# Nanobody variants against CheW

The target is the chemotaxis protein CheW from Spirochaetota.

Target sequence: MSTDAENQYVAFKLGNEEYGVKILSVQEIYSLPVLTRIPNTPPFIKGVINLRGDVIPIIDLRTKFNMEHQETGKNSVIIVAKTGAEEKNLKTIGMVVDTVSDVLTFSRDNIQDMPEFSSGINTRYIEKMGKIGDRLVILLNLEKLLSLEELTQIDSISRK

Starting nanobody, numbered sequentially like the target: QVQLQESGGGLVQPGGSLRLSCAASGSISDFLAVGWYRQAPGKQREQVATIFSGGITLYADSVKGRFTISRDNAKNTVYLQMNSLKPEDTAVYYCNAISSRSSYRGGQSWGQGTQVTVSS

Here is the predicted structure of the unmutated complex.
Amino acid sequence: MSTDAENQYVAFKLGNEEYGVKILSVQEIYSLPVLTRIPNTPPFIKGVINLRGDVIPIIDLRTKFNMEHQETGKNSVIIVAKTGAEEKNLKTIGMVVDTVSDVLTFSRDNIQDMPEFSSGINTRYIEKMGKIGDRLVILLNLEKLLSLEELTQIDSISRK
Amino acid sequence: QVQLQESGGGLVQPGGSLRLSCAASGSISDFLAVGWYRQAPGKQREQVATIFSGGITLYADSVKGRFTISRDNAKNTVYLQMNSLKPEDTAVYYCNAISSRSSYRGGQSWGQGTQVTVSS
Repeated sequence: MSTDAENQYVAFKLGNEEYGVKILSVQEIYSLPVLTRIPNTPPFIKGVINLRGDVIPIIDLRTKFNMEHQETGKNSVIIVAKTGAEEKNLKTIGMVVDTVSDVLTFSRDNIQDMPEFSSGINTRYIEKMGKIGDRLVILLNLEKLLSLEELTQIDSISRK
Repeated sequence: QVQLQESGGGLVQPGGSLRLSCAASGSISDFLAVGWYRQAPGKQREQVATIFSGGITLYADSVKGRFTISRDNAKNTVYLQMNSLKPEDTAVYYCNAISSRSSYRGGQSWGQGTQVTVSS
């Protein structure tokens, strides 16, 4: 009955597209609360929340992906996850998404590496795609979502 | 590994109701998600309902409006209230807990299942 969580993803939507992040990186999923906006933060920072005493920066994925901006809806969800390349230097962030749609398990038969794109701006953190029936899910690599500079910026926010 | 024990299954007439319980040996507030899946004979296991740590719920389209998932963190129990039951709801129902915390290996635990039969 047990399965390896390394192959499990939380699926969510931004507009009409479905994305996934590894479940082992996710810590919390809940409704978008009122955010506290912090002046002079990078454009991809939507604001912060207080999570059990910790200040957590909230990432606007549409801005990060250069997608068209939309106001957050009443049903928006925050996925709180660890990001970064090193286990001892992981940062906790929140990501605003339109909705959480599923918890999915992919096998080698229904997951594949993304093709390299010669000029693909958004492909660094999109390494794999999963297919289940008619659904195509873009699998994000949270280790590559934020650059070292961006991680440093959010770390300074979390100290406050 | 966390132990999950389902209860509340049984035989019920169409239109009837049942309440399933899933008791966990550990704190359910420590899980990312706890949910119910079902498997009918000859069918693949399918998601029925899931409740996430922050209270967000997911339902399969086939059960929306009829089933309600809830939890009681003090009792370490997740419930599935099943109303307006149909013969198509007949299945073994499994409780599932998902953790991304480093203290759990494998990340997923399943109960042994409880049979729900909807028949005249």

All structures and binding changes here were computed by a model that evaluates predicted interfaces, and none was measured.

## CDR1 and CDR2 at target residues 23–31 and 99–103

The first variant, Leu32Tyr in CDR1 with Leu58Lys in CDR2, was far inferior to the starting design by the score. Leu32 had rested on target Ile23, Val26, Glu28 and Ile29, and Leu58 on target Val100, Ser101 and Asp102. The variant could not be placed reliably. Added bulk at 32 or charge at 58 may have disturbed these contacts, and the starting design remained the baseline.

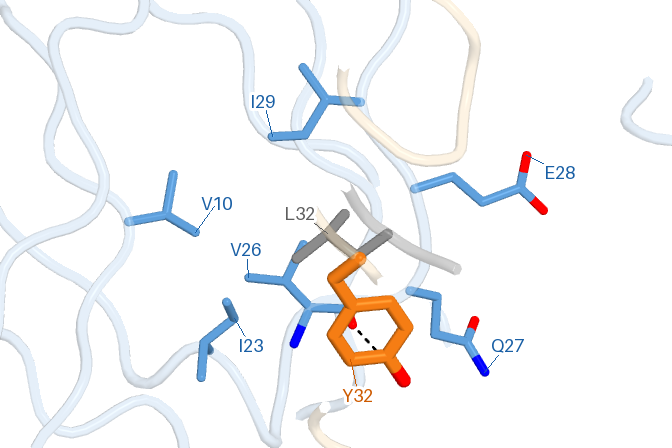
Leu32Tyr near target Ile23, Val26, Glu28 and Ile29, with the old side chain gray, the new one orange and target residues blue. Throughout, dashed lines are the polar contacts of just the one model drawn; the text counts only contacts that most of the models share.

Leu32Phe with Ser53Phe in CDR2 was strongly disfavored by the calculation. Again no dependable binding mode emerged. Phenylalanine cannot make Ser53's hydrogen bond to target Glu28, and two new rings may have crowded this stretch.

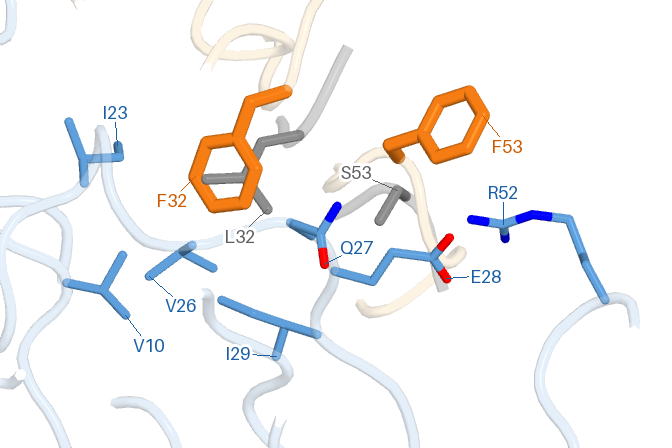
Leu32Phe and Ser53Phe beside target Ile23, Val26, Glu28 and Ile29.

Ala33Leu in CDR1 was predicted to be advantageous and entered the baseline. Alanine had made no consistent contact, whereas leucine reached target Ile23, plausibly covering more nonpolar surface. Binder Gln108 also gained a hydrogen bond to the backbone of target Thr3.

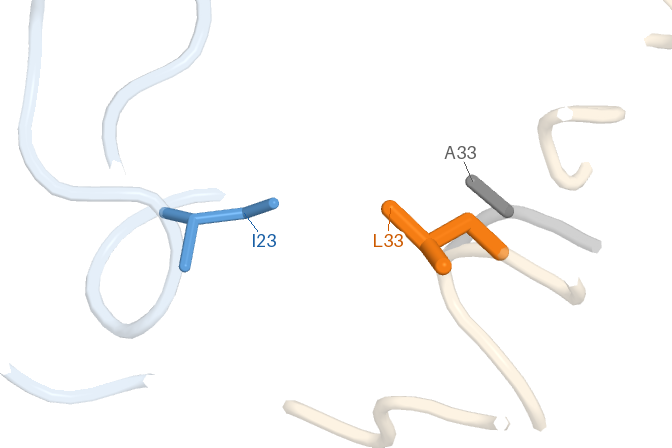
Ala33Leu next to target Ile23.

Ser53Arg and Ile56Tyr, both in CDR2, together outperformed that baseline in silico and were carried forward. Arg53 lay against target Glu28, complementing its charge, and formed a backbone hydrogen bond with target Ile29, while binder Gly54 lost its own. Ile56 had touched target Ile29, Tyr30 and Val77. Tyr56 covered Ile29, Val77 and Val100 and hydrogen-bonded to Thr99 and the backbones of Ile29 and Val100. A ring with a hydroxyl seems suited to this mixed surface, although the gain belongs to the pair.

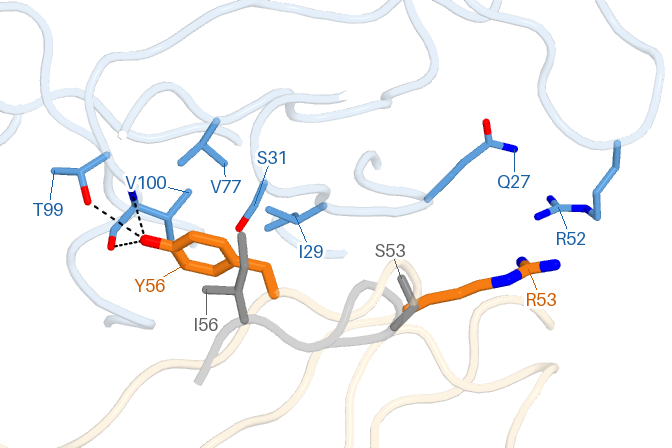
Ile56Tyr and Ser53Arg among target Ile29, Arg52, Val77, Thr99 and Val100.

The calculation heavily disfavored Arg53Lys with Gly54Tyr. Lysine retained neither of arginine's contacts with target Glu28 and Ile29. Where Gly54 had only brushed the target, tyrosine met Glu28 and hydrogen-bonded to Arg52. Binder Tyr56, however, lost its bonds to target Ile29 and Thr99, suggesting that the loop had been unsettled.

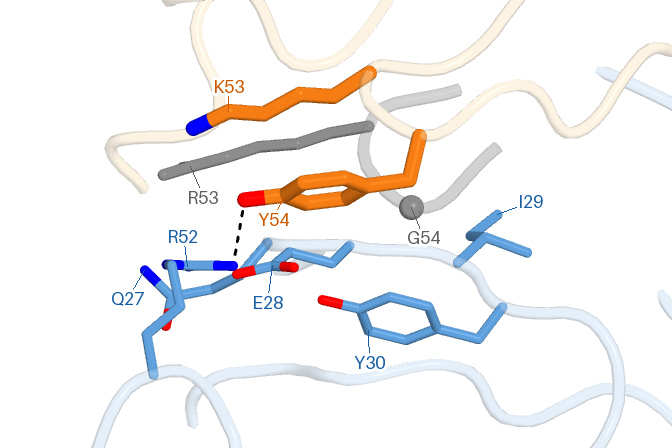
Gly54Tyr and Arg53Lys near target Glu28, Ile29 and Arg52.

## CDR3 and CDR1 around target Ala5 and Ile23

Ile98Asn with Gln108Ser in CDR3 was predicted to be tolerated, with no clear gain, and was not adopted. Position 98 exchanged nonpolar contact with target Ala5 for a hydrogen bond to target Gln8, while the shorter Ser108 no longer reached target Thr3. These changes may have offset each other, or mattered little.

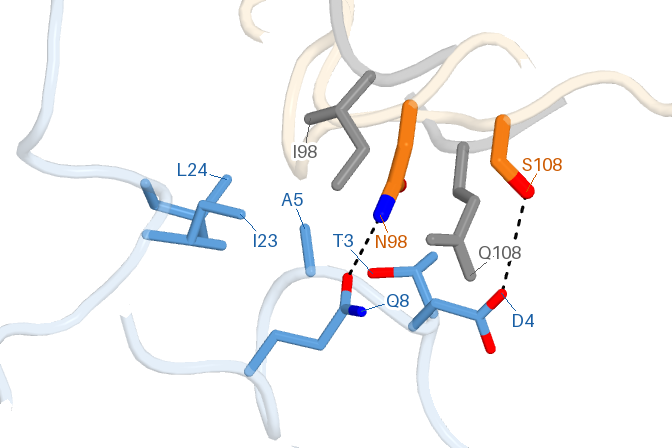
Ile98Asn and Gln108Ser near target Thr3, Ala5 and Gln8.

Leu32Phe, now on its own, underperformed the baseline in silico. The ring kept leucine's contacts with target Ile23, Val26 and Gln27 and added Val10, Glu28 and Ile29. Yet binder Leu58 lost target Val100, and framework Tyr94 lost target Met1. The larger side chain may have gained local contact at the expense of the overall fit.

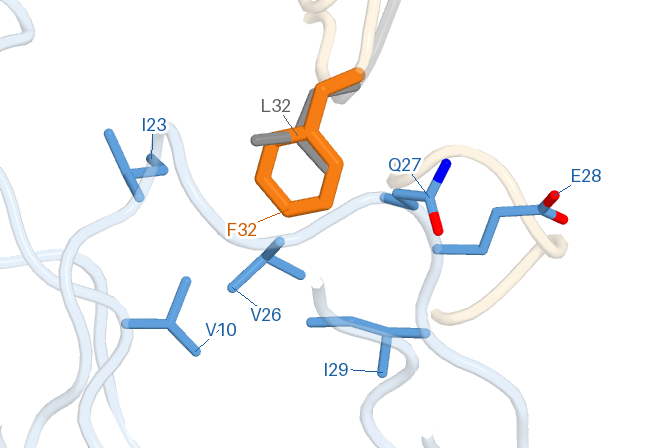
Leu32Phe among target Val10, Ile23, Val26, Gln27, Glu28 and Ile29.

Gly106Arg in CDR3 was about level with the baseline by the score and was left out. Glycine had grazed target Ala5, and arginine only skimmed Ala5 and Leu24, so this position probably lay too far out to matter much.

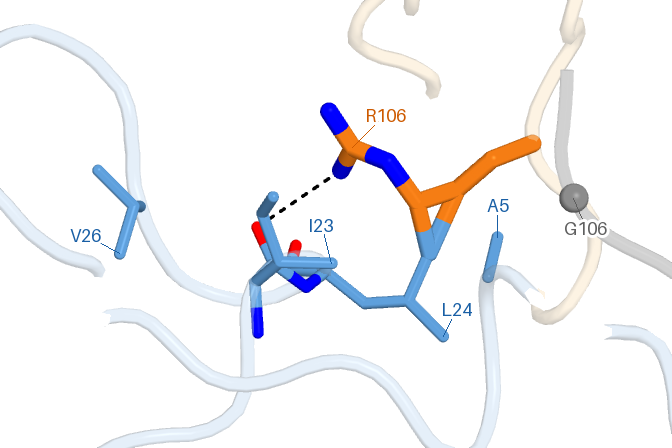
Gly106Arg near target Ala5 and Leu24.

## CDR2 along the target strands, with CDR1 and CDR3

Tyr56Arg with Tyr104Arg in CDR3 was predicted to be very damaging. Arg56 kept the hydrogen bonds to target Ile29 and Thr99 and added one to the Asn75 backbone, but lost all contact with Val100. The binder's framework also let go of target Met1. Neither residue at 104 engaged the target steadily, which points tentatively to position 56.

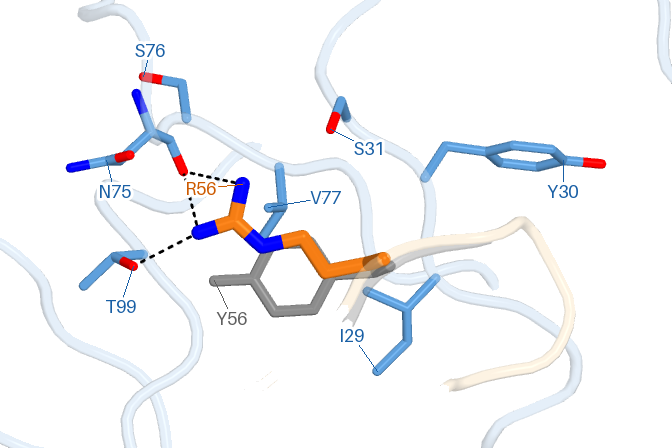
Tyr56Arg near target Ile29, Asn75, Val77 and Thr99.

The pair Tyr56His and Gly106Leu also fell far below the baseline by the score. Histidine still touched target Ile29, Val77 and Val100, but a bond to Ser31 replaced tyrosine's hydrogen bonds. Leu106 gained contact with target Leu24. The smaller ring at 56 probably could not span the same polar partners.

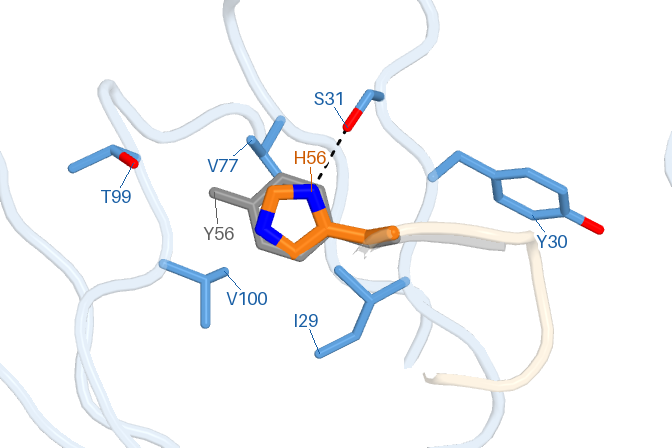
Tyr56His near target Ile29, Ser31, Val77, Thr99 and Val100.

Leu58Tyr with Gln108Leu was disfavored by the calculation. Tyr58 touched only target Ser101, giving up Val100 and Asp102, and Leu108 lost glutamine's contact and hydrogen bond with target Thr3. The nanobody also shifted on the target. Since the variant containing Gln108Ser had lost Thr3 without a net penalty, the ring at 58 was the likelier cause.

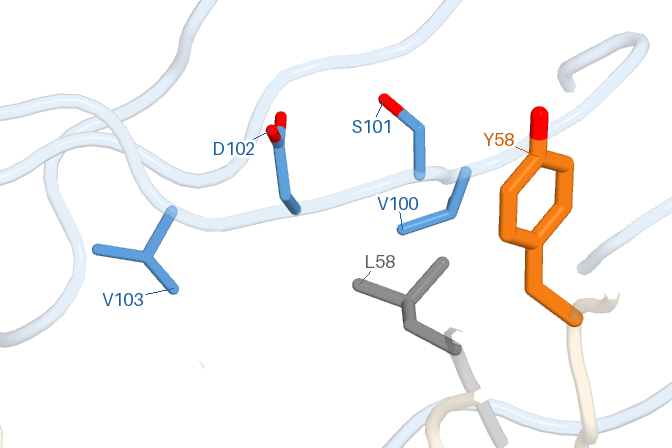
Leu58Tyr beside target Val100, Ser101 and Asp102.

Combining Leu33Ile with Tyr56Val gave a variant inferior by the score. Ile33 sat against target Ile23 and Val103, which Leu33 only grazed in this baseline. Val56 touched target Ile29, Tyr30 and Val77 but lost Val100 and all of tyrosine's hydrogen bonds, which plausibly outweighed any benefit at 33.

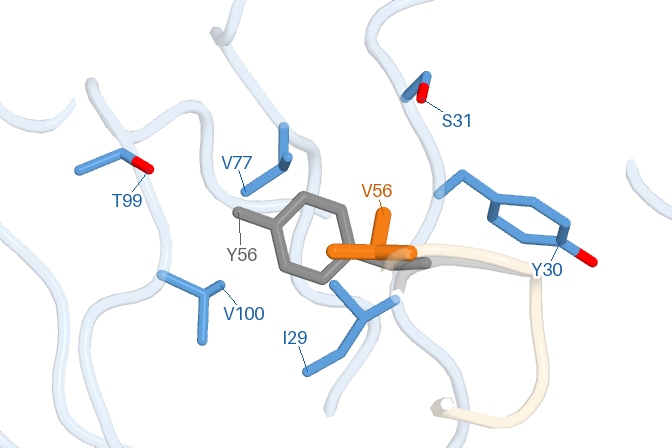
Tyr56Val near target Ile29, Tyr30, Val77, Thr99 and Val100.

## CDR3 at target Leu24 and Gln27

Ser99Pro with Ser100Leu was favored by the calculation, and both joined the baseline. Neither serine had held a steady contact in the preceding baseline. Leu100 now lay on target Gln27, and Pro99 lightly touched target Leu24. Further along the loop, binder Arg101 and Tyr104 settled onto Leu24, with Tyr104 also reaching target Ala5. Proline restricts the backbone and may have helped position the loop, but neither mutation was tested alone.

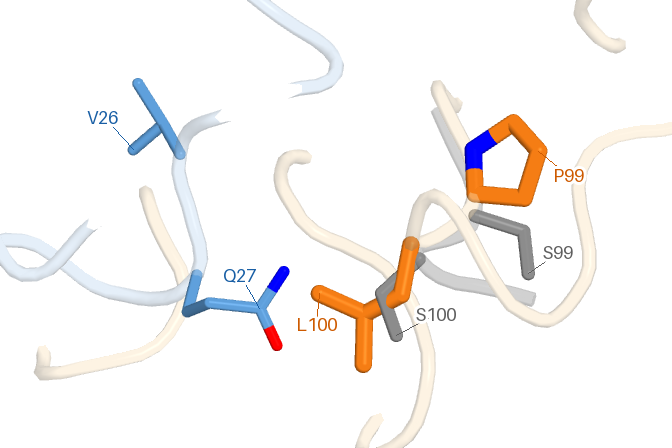
Ser100Leu and Ser99Pro near target Val26 and Gln27.

## CDR2 around target Ile29

The single mutation Tyr56Met was predicted to be damaging. Methionine preserved the backbone bond to target Ile29 and the contacts with Ile29, Val77 and Val100, and added Tyr30. It lost the hydrogen bonds to Thr99 and the Val100 backbone, while binder Phe52 and Leu58 lost target Val10 and Ser101, respectively. Nonpolar contact alone apparently could not replace tyrosine.

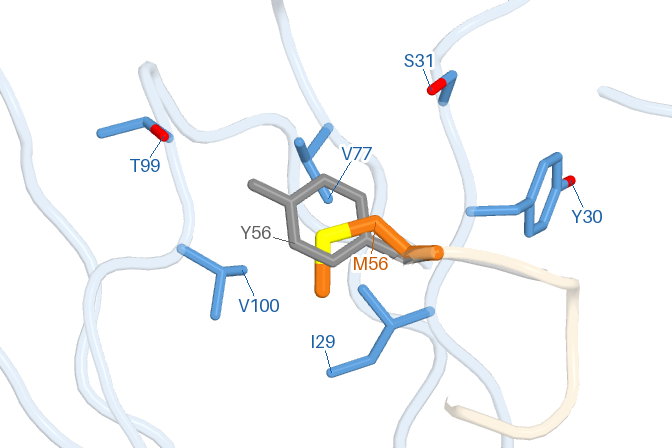
Tyr56Met among target Ile29, Tyr30, Val77, Thr99 and Val100.

Gly54Asp with Tyr56Leu underperformed by a wide margin in silico. Asp54 touched target Ile29 but brought a negative charge close to target Glu28, and binder Arg53 lost its contact with that glutamate. Leu56 retained only target Val100. Both charge repulsion and the missing hydrogen bonds could have contributed.

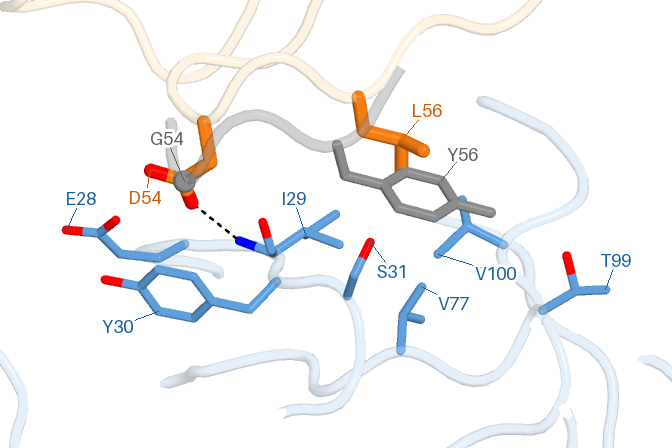
Tyr56Leu and Gly54Asp near target Glu28, Ile29 and Val100.

Phe52Glu in CDR2 with Ile98Thr was predicted to be severely damaging. No reliable complex was obtained. Phe52 had covered target Val10, Ile29 and Val103, whereas Ile98 had only skimmed target Ala5, Gln8 and Ile23. Placing a carboxylate on that hydrophobic patch was the more likely problem.

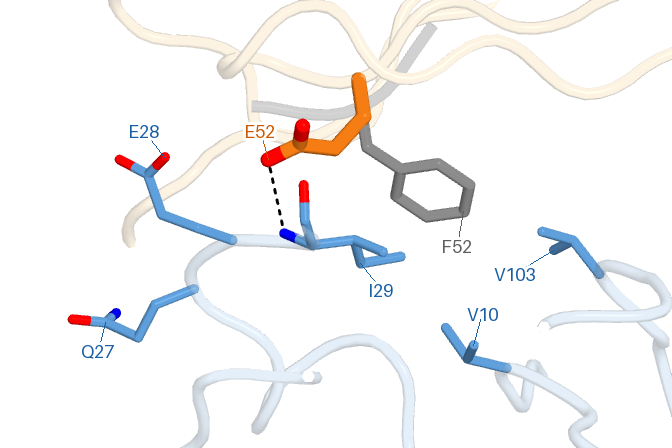
Phe52Glu near target Val10, Ile29 and Val103.

## The interface as a whole

The best design carried Ala33Leu, Ser53Arg, Ile56Tyr, Ser99Pro and Ser100Leu. It was far superior to the start by the score, with a confidently predicted interface.

Final sequence: QVQLQESGGGLVQPGGSLRLSCAASGSISDFLLVGWYRQAPGKQREQVATIFRGGYTLYADSVKGRFTISRDNAKNTVYLQMNSLKPEDTAVYYCNAIPLRSSYRGGQSWGQGTQVTVSS

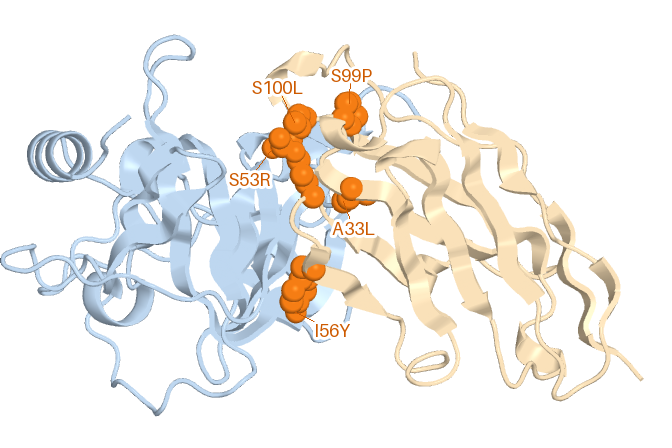
The final complex, with the target pale blue, the binder pale orange and side chains that differ from the start as orange spheres.

The predictions favor a binder anchored by CDR2 around target Ile29. The best-supported choice is tyrosine at 56, which covers target Ile29, Val77 and Val100 while hydrogen-bonding to Thr99 and the target backbone. Beside it, the models favor hydrophobic Phe52 on target Val10, Ile29 and Val103, Arg53 in a salt bridge with target Glu28 despite nearby target Arg52, and Leu58 along target residues 100–102.

In CDR1, the predictions favor leucine at 32 against target Ile23, Val26 and Gln27, and leucine over alanine at 33. In CDR3 they favor Pro99 with Leu100, the latter on target Gln27. Binder Arg101 and Tyr104 then cover target Leu24, with Arg101 forming a salt bridge to target Glu87. Positions 98, 106 and 108 appear more permissive, and framework contact with target Met1 appears dispensable.

The calculations argue against aromatic rings at 32 and against replacing Tyr56. On the weaker evidence of paired mutations, they also disfavor charge at 52, a bulky or acidic residue in place of Gly54, and lysine or tyrosine at 58.